Engineer: The target is a bacterial thioredoxin family protein: MEIKVLGPGCAQCDRLEKELMEVMAETNTAADVEHIRDIKEIGKYGIMGTPALLINGEVKSVGSVPSRTKLIEWLNQAKG
The starting antibody Fv, numbered sequentially along each chain, is: VH: EVQLEQSGAELMKPGASVKISCKATGYTFTDYHMEWIKQRPGHSLEWIGEIDPDSGKAYYNEKVKGKVTFTADASSNTAYMQLSSLTSEDSAVYYCARRDEAIDYWGQGTTLTVSS VL: DIELTQSPATLSVTPGDSVSLSCRASQSVMLELHWYQQKSHESPRLLIKYASTLESGIPSRFSGSGSGTDFTLSINSVETEDFGVYFCQQSFEEPLTFGGGTKLDIK

Computed backbone of the complex, before any changes:
């Protein structure tokens, strides 16, 4: 499972990373997590806002910190 | 359809506390953060903060530090905002609103009047 | 905090006119600029997200453009139901902030 967090390191980006790590610990999820902060690299994904969350190459959220319920749901779907 | 139903208007004295409720229907309550927004007459909309209704984690605008407390009750699909130590500056319409990237659904508003 | 400046404060028009409303940010918000309509005695309604994406159910006479610091909401052929106040809002950085609003009045 590959997880990417796209964002230049804003407060919402930090919140997303923190929430994601907490949910991964709670759900016993193993994943390669990469935070892409370089604006040029972020631009390659064609997203319209940050933070953005990608799981296995699929965009799950853009421009906000997802709820814990959504994070759990997406991680469990990706495990299966 | 998504609906956010807020509690009724409040008339309060300075120094009191008030709790405004926001009941959500038409969607899974814990799937989205709930925003709270203040609108005073003659002023713009002001973001107060948000709550994750599943975890109960709340995030506040620094300008309201110590004034506001958010809670949520997932069993009743209801979010709450408590305002303490009321002053005339707290007289406003308060909205709860759902965030799905942008703020896509708004409650009807709760008018708070603080008068001595 | 990111300040959003809307102009003009009031715009008086006749139904059928086409109008443009301006929102300027104190720093770049990229595309994270959203537009809301608030009619008298109503709550705000989302019109446009991410500068130019029309929200479902909003009439196609509404459109948005811009990026960075300069944004425009356009209404092609204003209808009587369009009178009210329009707000821009940025989600690039916390705290989320709103513009002061543009009131669209009947002439």
């Amino acid at each position: 499972m590959e997880i990417k967090v796209l964002g230049p390191g804003c407060a919402q980006c930090d919140r997303l990373e923190k929430e994601l790590m907490e949910v991964m610990a709670e759900t016993n999820t193993a994943a390669d997590v990469e935070h892409i902060r370089d604006i040029k690299e972020i631009g390659k994904y064609g997203i319209m806002g940050t933070p953005a969350l990608l799981i296995n190459g699929e965009v799950k959220s853009v421009g906000s910190v997802p709820s814990r319920t959504k994070l759990i749901e997406w991680l469990n779907q990706a495990k299966g | 359809e998504v609906q956010l139903e807020q509690s009724g208007a409040e008339l309060m004295k300075p120094g009191a506390s008030v709790k405004i409720s926001c009941k959500a229907t038409g969607y899974t309550f814990t799937d989205y953060h709930m925003e709270w927004i203040k609108q005073r007459p003659g002023h713009s909309l002001e973001w107060i903060g948000e709550i994750d209704p599943d975890s109960g984690k709340a995030y506040y605008n620094e300008k309201v530090k110590g004034k506001v407390t958010f809670t949520a009750d997932a069993s009743s699909n209801t979010a709450y905002m408590q305002l303490s130590s009321l002053t005339s500056e707290d007289s406003a319409v308060y909205y709860c609103a759902r965030r799905d990237e942008a703020i896509d659904y708004w409650g009807q508003g709760t008018t708070l009047t603080v008068s001595s | 905090d990111i300040e959003l400046t809307q102009s003009p404060a009031t715009l008086s028009v006749t139904p059928g006119d086409s109008v443009s409303l301006s929102c300027r940010a104190s720093q770049s918000v990229m595309l994270e600029l959203h537009w809301y309509q608030q009619k008298s005695h109503e709550s705000p309604r989302l019109l446009i997200k991410y500068a130019s994406t029309l929200e479902s159910g909003i009439p196609s006479r509404f459109s948005g453009s811009g990026s960075g610091t300069d944004f425009t909401l356009s209404i092609n052929s204003v209808e009587t139901e369009d009178f009210g106040v329009y707000f821009c809002q940025q989600s690039f950085e916390e705290p989320l902030t709103f513009g002061g609003g543009t009131k669209l009045d009947i002439k």
What is the site like?

Analyst: It spans the target's helical Gln12, Arg15, Glu19 and Glu22, the loop around Met48, and the stretch from Lys60 to Lys70. Every structure and binding verdict here is computed, not measured.

Engineer: Heavy-chain Tyr32 grazes target Ser67; light-chain Tyr50 rests against target Met48 and hydrogen-bonds to Val62's backbone. Would you expect heavy-chain Y32Q/light-chain Y50M to destabilise the complex?

Analyst: No, predicted stability stays about the same. Gln32 still grazes Ser67, and Met50 keeps the Met48 contact without the hydrogen bond, suggesting that bond is dispensable here. We keep the starting design.

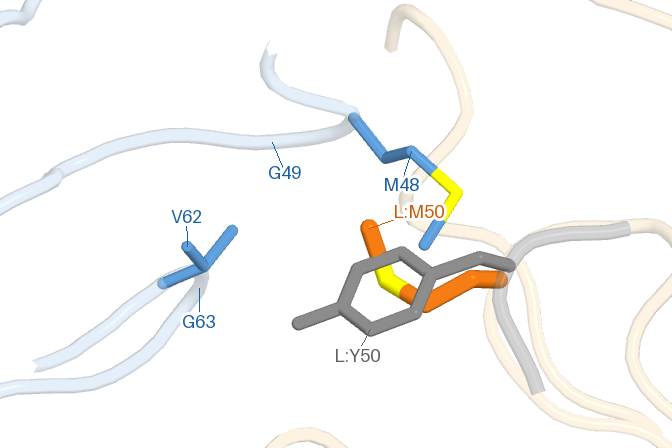
Light-chain Y50M near target Met48 and Val62, with the old side chain gray, the new orange and target residues blue. The close-ups each come from a single predicted structure, whose polar contacts are dashed; the text counts only contacts that most of the models share.

Engineer: Heavy-chain Asp31 bonds through its backbone to target Ser67 and touches Lys70, near Glu73. Light-chain Glu32 contacts target Gly49 and hydrogen-bonds to Thr50. Does heavy-chain D31S/light-chain E32S improve complementarity?

Analyst: Yes, predicted binding improves, making this the current lead. Ser31 keeps both contacts, while Ser32 loses the hydrogen bonds. Relieving repulsion from Glu73 may help, but neither mutation is tested alone.

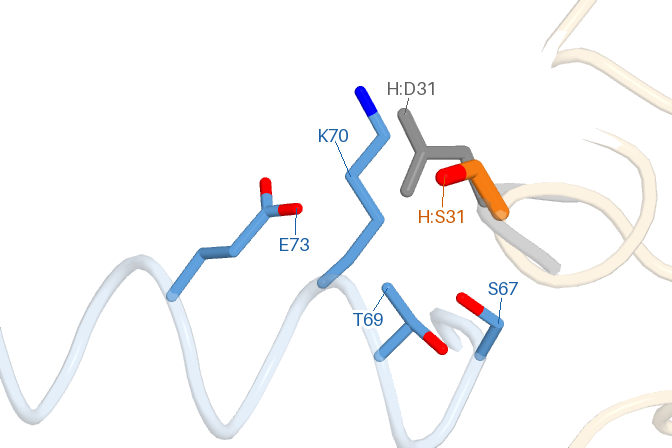
Heavy-chain D31S near target Ser67, Lys70 and Glu73.

Engineer: Heavy-chain Glu50 forms a salt bridge with target Arg15. Is E50R deleterious?

Analyst: Yes, severely so in the prediction, and no reliable binding arrangement emerges. Reversing the charge probably replaces attraction to Arg15 with repulsion.

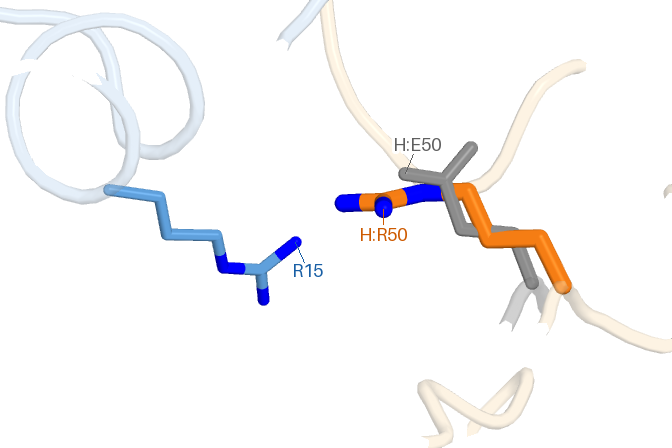
Heavy-chain E50R near target Arg15.

Engineer: Heavy-chain Asp52 touches target Ser67 and hydrogen-bonds to Arg68's backbone. Light-chain Glu94 lies against target Gln12 and pairs with Arg15. Would heavy-chain D52N/light-chain E94D be worth keeping?

Analyst: No, predicted binding declines sharply, and the antibody's placement becomes uncertain. Asparagine may accept the backbone hydrogen bond less well, or the shorter aspartate may struggle to reach Arg15.

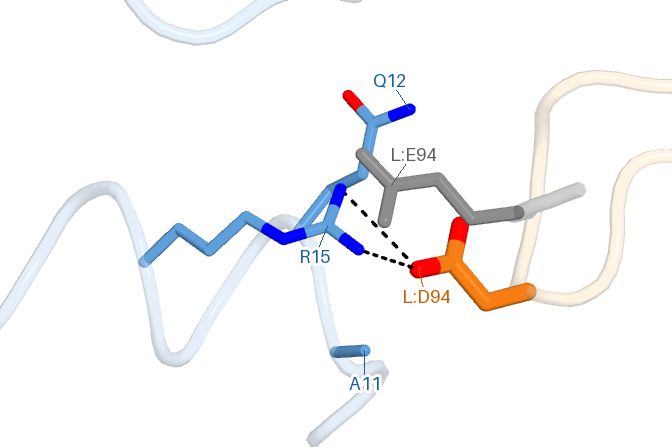
Light-chain E94D near target Gln12 and Arg15.

Engineer: Heavy-chain Tyr59 leans on target Arg15 and hydrogen-bonds to Glu19. True or false: Y59E strengthens binding.

Analyst: False; predicted binding is essentially unchanged. Glu59 gains a salt bridge with Arg15 but loses the Glu19 bond, plausibly an even trade. Tyrosine stays.

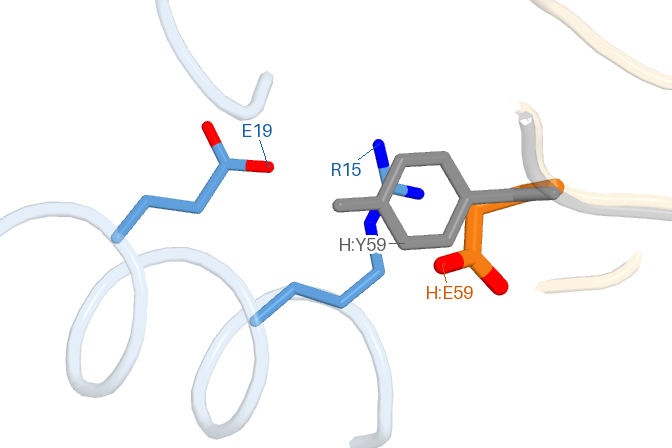
Heavy-chain Y59E near target Arg15 and Glu19.

Engineer: Heavy-chain His33 hydrogen-bonds to target Val65's backbone and presses against Pro66 and Ser67. Would ordering H33N give me a better binder?

Analyst: Yes, a better predicted binder, and it becomes the current lead. Asn33 keeps just the hydrogen bond, while heavy-chain Asp54 gains contact with target Thr69. A smaller polar side chain may let the neighbouring loops settle closer.

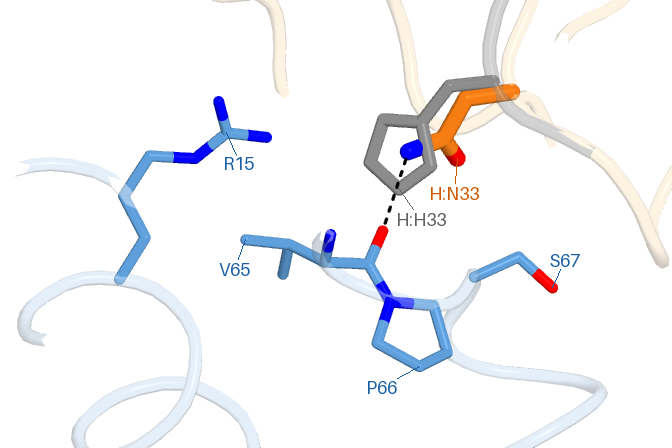
Heavy-chain H33N near target Val65, Pro66 and Ser67.

Engineer: Light-chain Thr53 has no consistent target contact. Would you expect T53Q to destabilise the complex?

Analyst: No, stability likely stays the same in the model. Gln53 only brushes target Met48, probably too lightly to matter, so threonine stays.

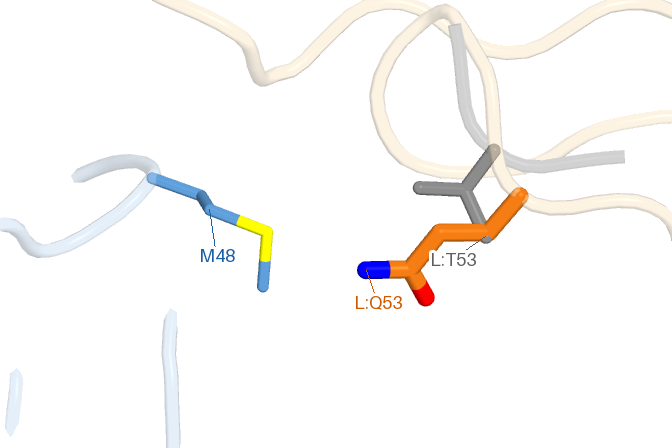
Light-chain T53Q near target Met48.

Engineer: Heavy-chain Ser31 contacts target Ser67 and Lys70; light-chain Phe92 skims target Cys10, Gln12 and Thr50. Does heavy-chain S31N/light-chain F92L improve complementarity?

Analyst: No, predicted binding worsens. Asn31 keeps its contacts and Leu92's backbone bonds to Gln12, but heavy-chain Asp54 and Ser55 lose contacts with target Thr69 and Arg68, respectively. Either mutation might shift the fit.

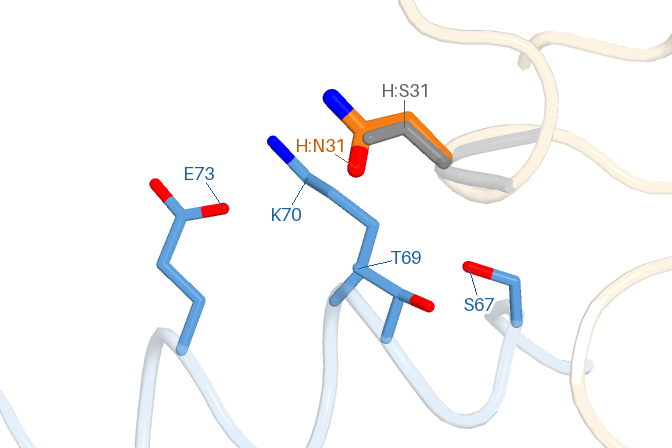
Heavy-chain S31N near target Ser67, Thr69, Lys70 and Glu73.

Engineer: Neither heavy-chain Ala102 nor light-chain Val29 makes lasting contact with the target. Is heavy-chain A102I/light-chain V29I deleterious?

Analyst: No, it is predicted to be advantageous and becomes the current lead. Neither isoleucine engages the target, though heavy-chain Glu101 now touches target Ser61. Extra bulk might support the binding loops, but the contacts leave the gain largely unexplained.

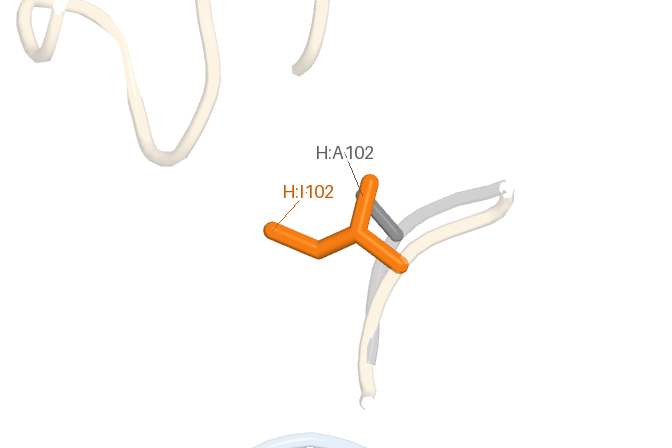
Heavy-chain A102I, with no target residue close enough to draw.

Engineer: Heavy-chain Thr28 has no regular target partner. Heavy-chain Glu101 sits against target Ser61 and Val62, hydrogen-bonding to the latter's backbone. Would T28S/E101N be worth keeping?

Analyst: Not especially; predicted binding barely changes. Ser28 stays out of contact, while Asn101 preserves the interactions and adds a hydrogen bond to target Ser64. That bond may merely replace one with water.

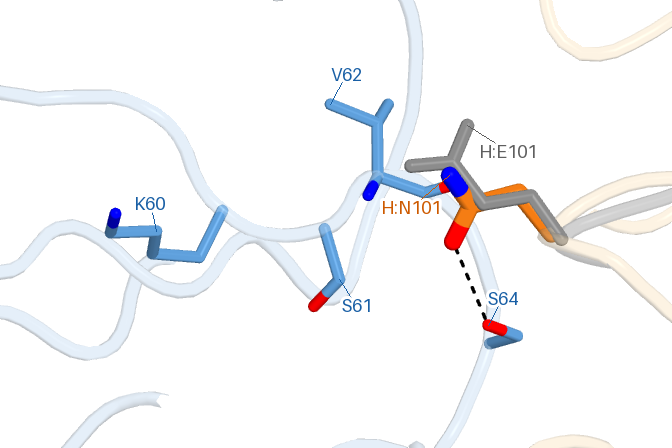
Heavy-chain E101N near target Ser61, Val62 and Ser64.

Engineer: Heavy-chain Asp52 and Glu101 hold the target backbone at Arg68 and Val62, respectively. True or false: D52N/E101S strengthens binding.

Analyst: False; predicted binding gets much weaker, with no dependable placement. Both variants containing D52N behave this way, which casts suspicion on it, although serine may also be too short to reach Val62.

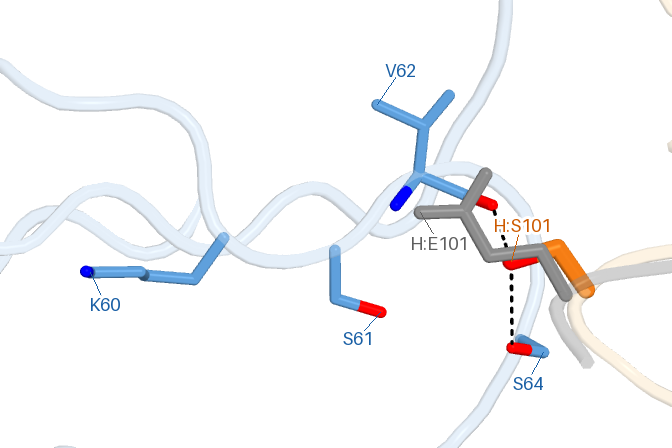
Heavy-chain E101S near target Ser61, Val62 and Ser64.

Engineer: Heavy-chain Tyr32 now rests on target Lys70, and heavy-chain Tyr59 still contacts target Arg15 and Glu19. Would ordering Y32L/Y59S give me a better binder?

Analyst: No, a far worse one by prediction. Leu32 only grazes target Ser67, Ser59 keeps Arg15 but loses Glu19, and heavy-chain Thr30 loses hydrogen bonds to target Ser67 and Thr69. Unlike Glu59, serine offers no compensating salt bridge, though either mutation could be responsible.

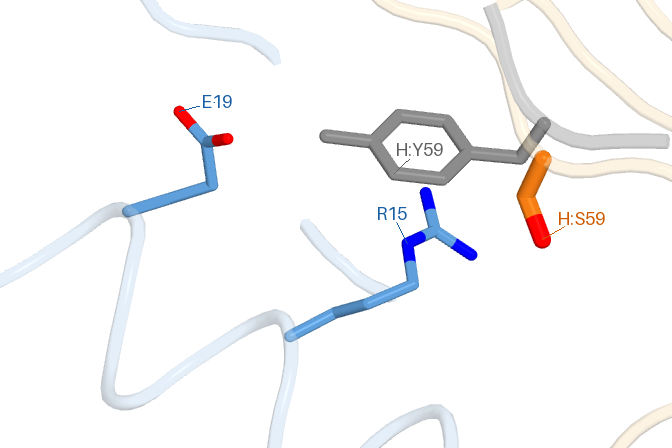
Heavy-chain Y59S near target Arg15 and Glu19.

Engineer: Heavy-chain Asp52 contacts target Ser67 and Arg68; light-chain Tyr50 contacts target Met48 and Val62. Would you expect heavy-chain D52G/light-chain Y50L to destabilise the complex?

Analyst: Yes, the modelled complex is greatly destabilised. Gly52 loses its contacts, Leu50 keeps only Met48, and light-chain Leu31 loses its backbone bond to Met48. Since the Y50M variant is tolerated, losing Asp52 is the likelier cause, though unproven.

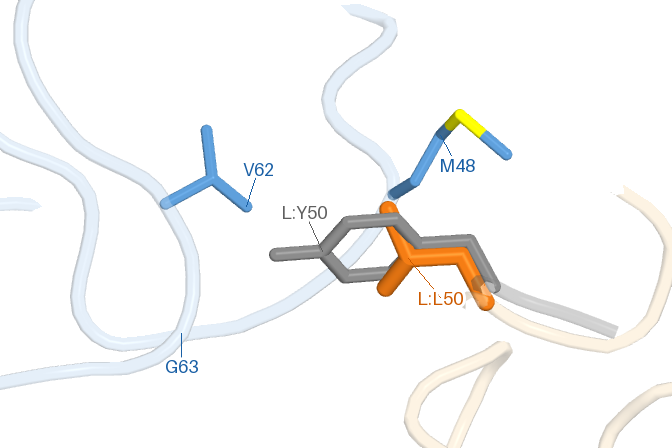
Light-chain Y50L near target Met48 and Val62.

Engineer: Heavy-chain Ser55 nestles against target Arg68. Does S55R improve complementarity?

Analyst: No, predicted binding worsens. Arg55 forms salt bridges with target Glu19 and Glu22, but brings positive charge beside Arg68, and heavy-chain Thr30 and Asp54 each lose a hydrogen bond to target Thr69. Repulsion and crowding probably outweigh the new pairings.

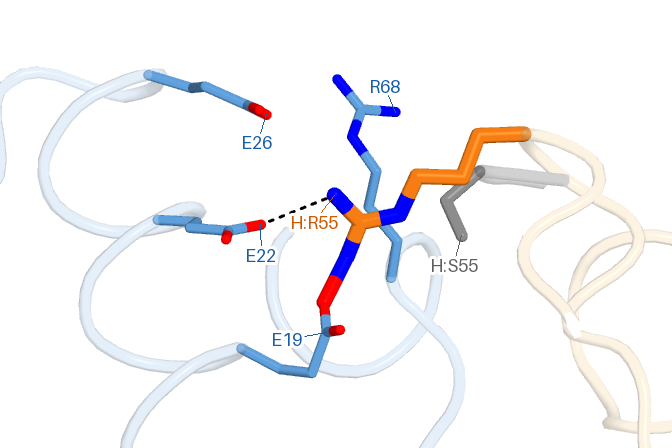
Heavy-chain S55R near target Glu19, Glu22 and Arg68.

Engineer: Heavy-chain Glu101 still contacts target Ser61 and Val62. Is E101N alone deleterious?

Analyst: No, it is predicted to be neutral. Asn101 again keeps those contacts and bonds to target Ser64, suggesting this position needs no charge. Glutamate stays.

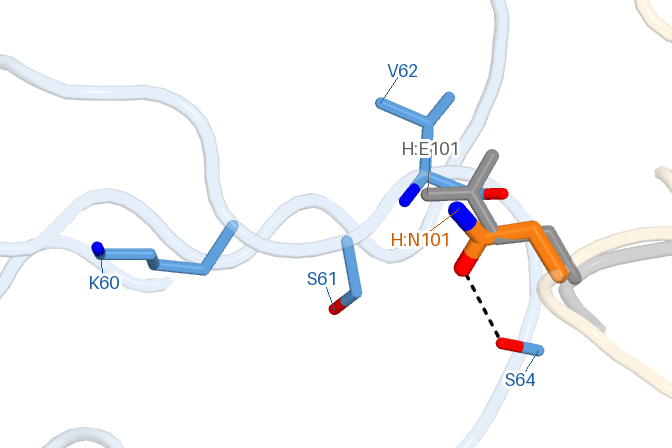
Heavy-chain E101N near target Ser61, Val62 and Ser64.

Engineer: Heavy-chain Ser31 contacts target Ser67 and Lys70, and heavy-chain Asn33 hydrogen-bonds to target Val65's backbone. Would S31H/N33L be worth keeping?

Analyst: No, predicted binding declines steeply. His31 adds a hydrogen bond to target Glu73, but Leu33 touches Ser67 and cannot bond to Val65. Heavy-chain Thr30 and Asp54 also each lose a bond to target Thr69. The lost polar contact, extra bulk at 31, or both may be responsible.

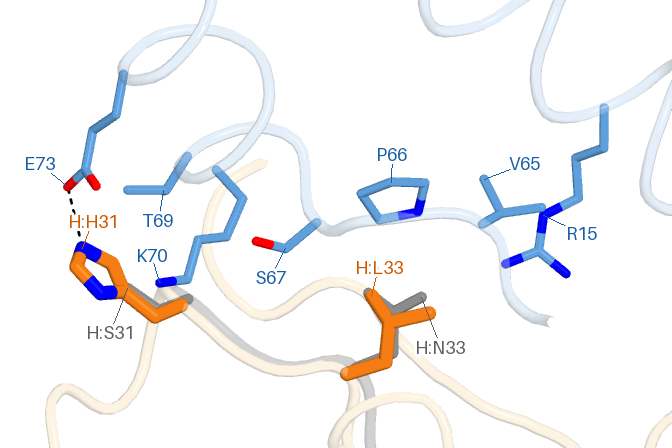
Heavy-chain S31H/N33L near target Val65, Ser67, Lys70 and Glu73.

Engineer: Which design is best overall?

Analyst: The current lead, carrying heavy-chain D31S/H33N/A102I and light-chain V29I/E32S. Its interface is confidently modelled, and predicted binding is far better than at the start.
Its sequence is: VH: EVQLEQSGAELMKPGASVKISCKATGYTFTSYNMEWIKQRPGHSLEWIGEIDPDSGKAYYNEKVKGKVTFTADASSNTAYMQLSSLTSEDSAVYYCARRDEIIDYWGQGTTLTVSS VL: DIELTQSPATLSVTPGDSVSLSCRASQSIMLSLHWYQQKSHESPRLLIKYASTLESGIPSRFSGSGSGTDFTLSINSVETEDFGVYFCQQSFEEPLTFGGGTKLDIK

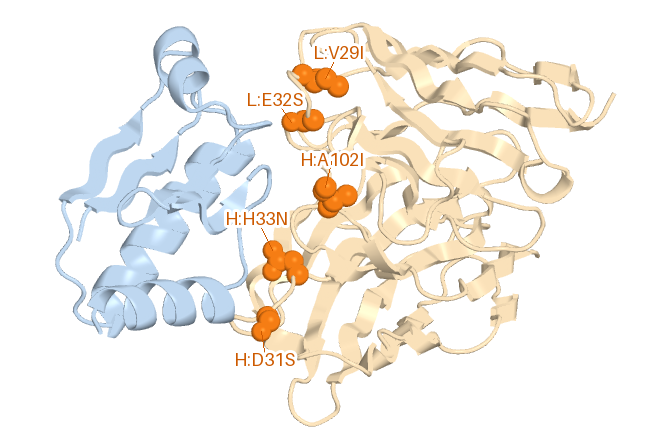
The final complex, with the target pale blue, the binder pale orange and mutated side chains as orange spheres.

Engineer: What does this target want from a binder?

Analyst: The predictions favor acidic partners for target Arg15, especially heavy-chain Glu50, alongside light-chain Glu94. Along target Val65 to Lys70, they favor compact polar heavy-chain residues: Thr30, Ser31, Asn33, Asp52, Asp54 and Ser55.

The modelled interface also uses heavy-chain Lys57 against target Glu19 and Glu22, heavy-chain Arg99 at target Gln12, and light-chain Leu31 and Tyr50 against target Met48. Heavy-chain 59 accepts tyrosine or glutamate, and 101 glutamate or asparagine. The paired isoleucines at heavy-chain 102 and light-chain 29 appear to help indirectly.

The predictions argue against new positive charge beside target Arg15 or Arg68, replacing heavy-chain Asp52, and gaining contacts at the expense of the hydrogen bonds around target Thr69.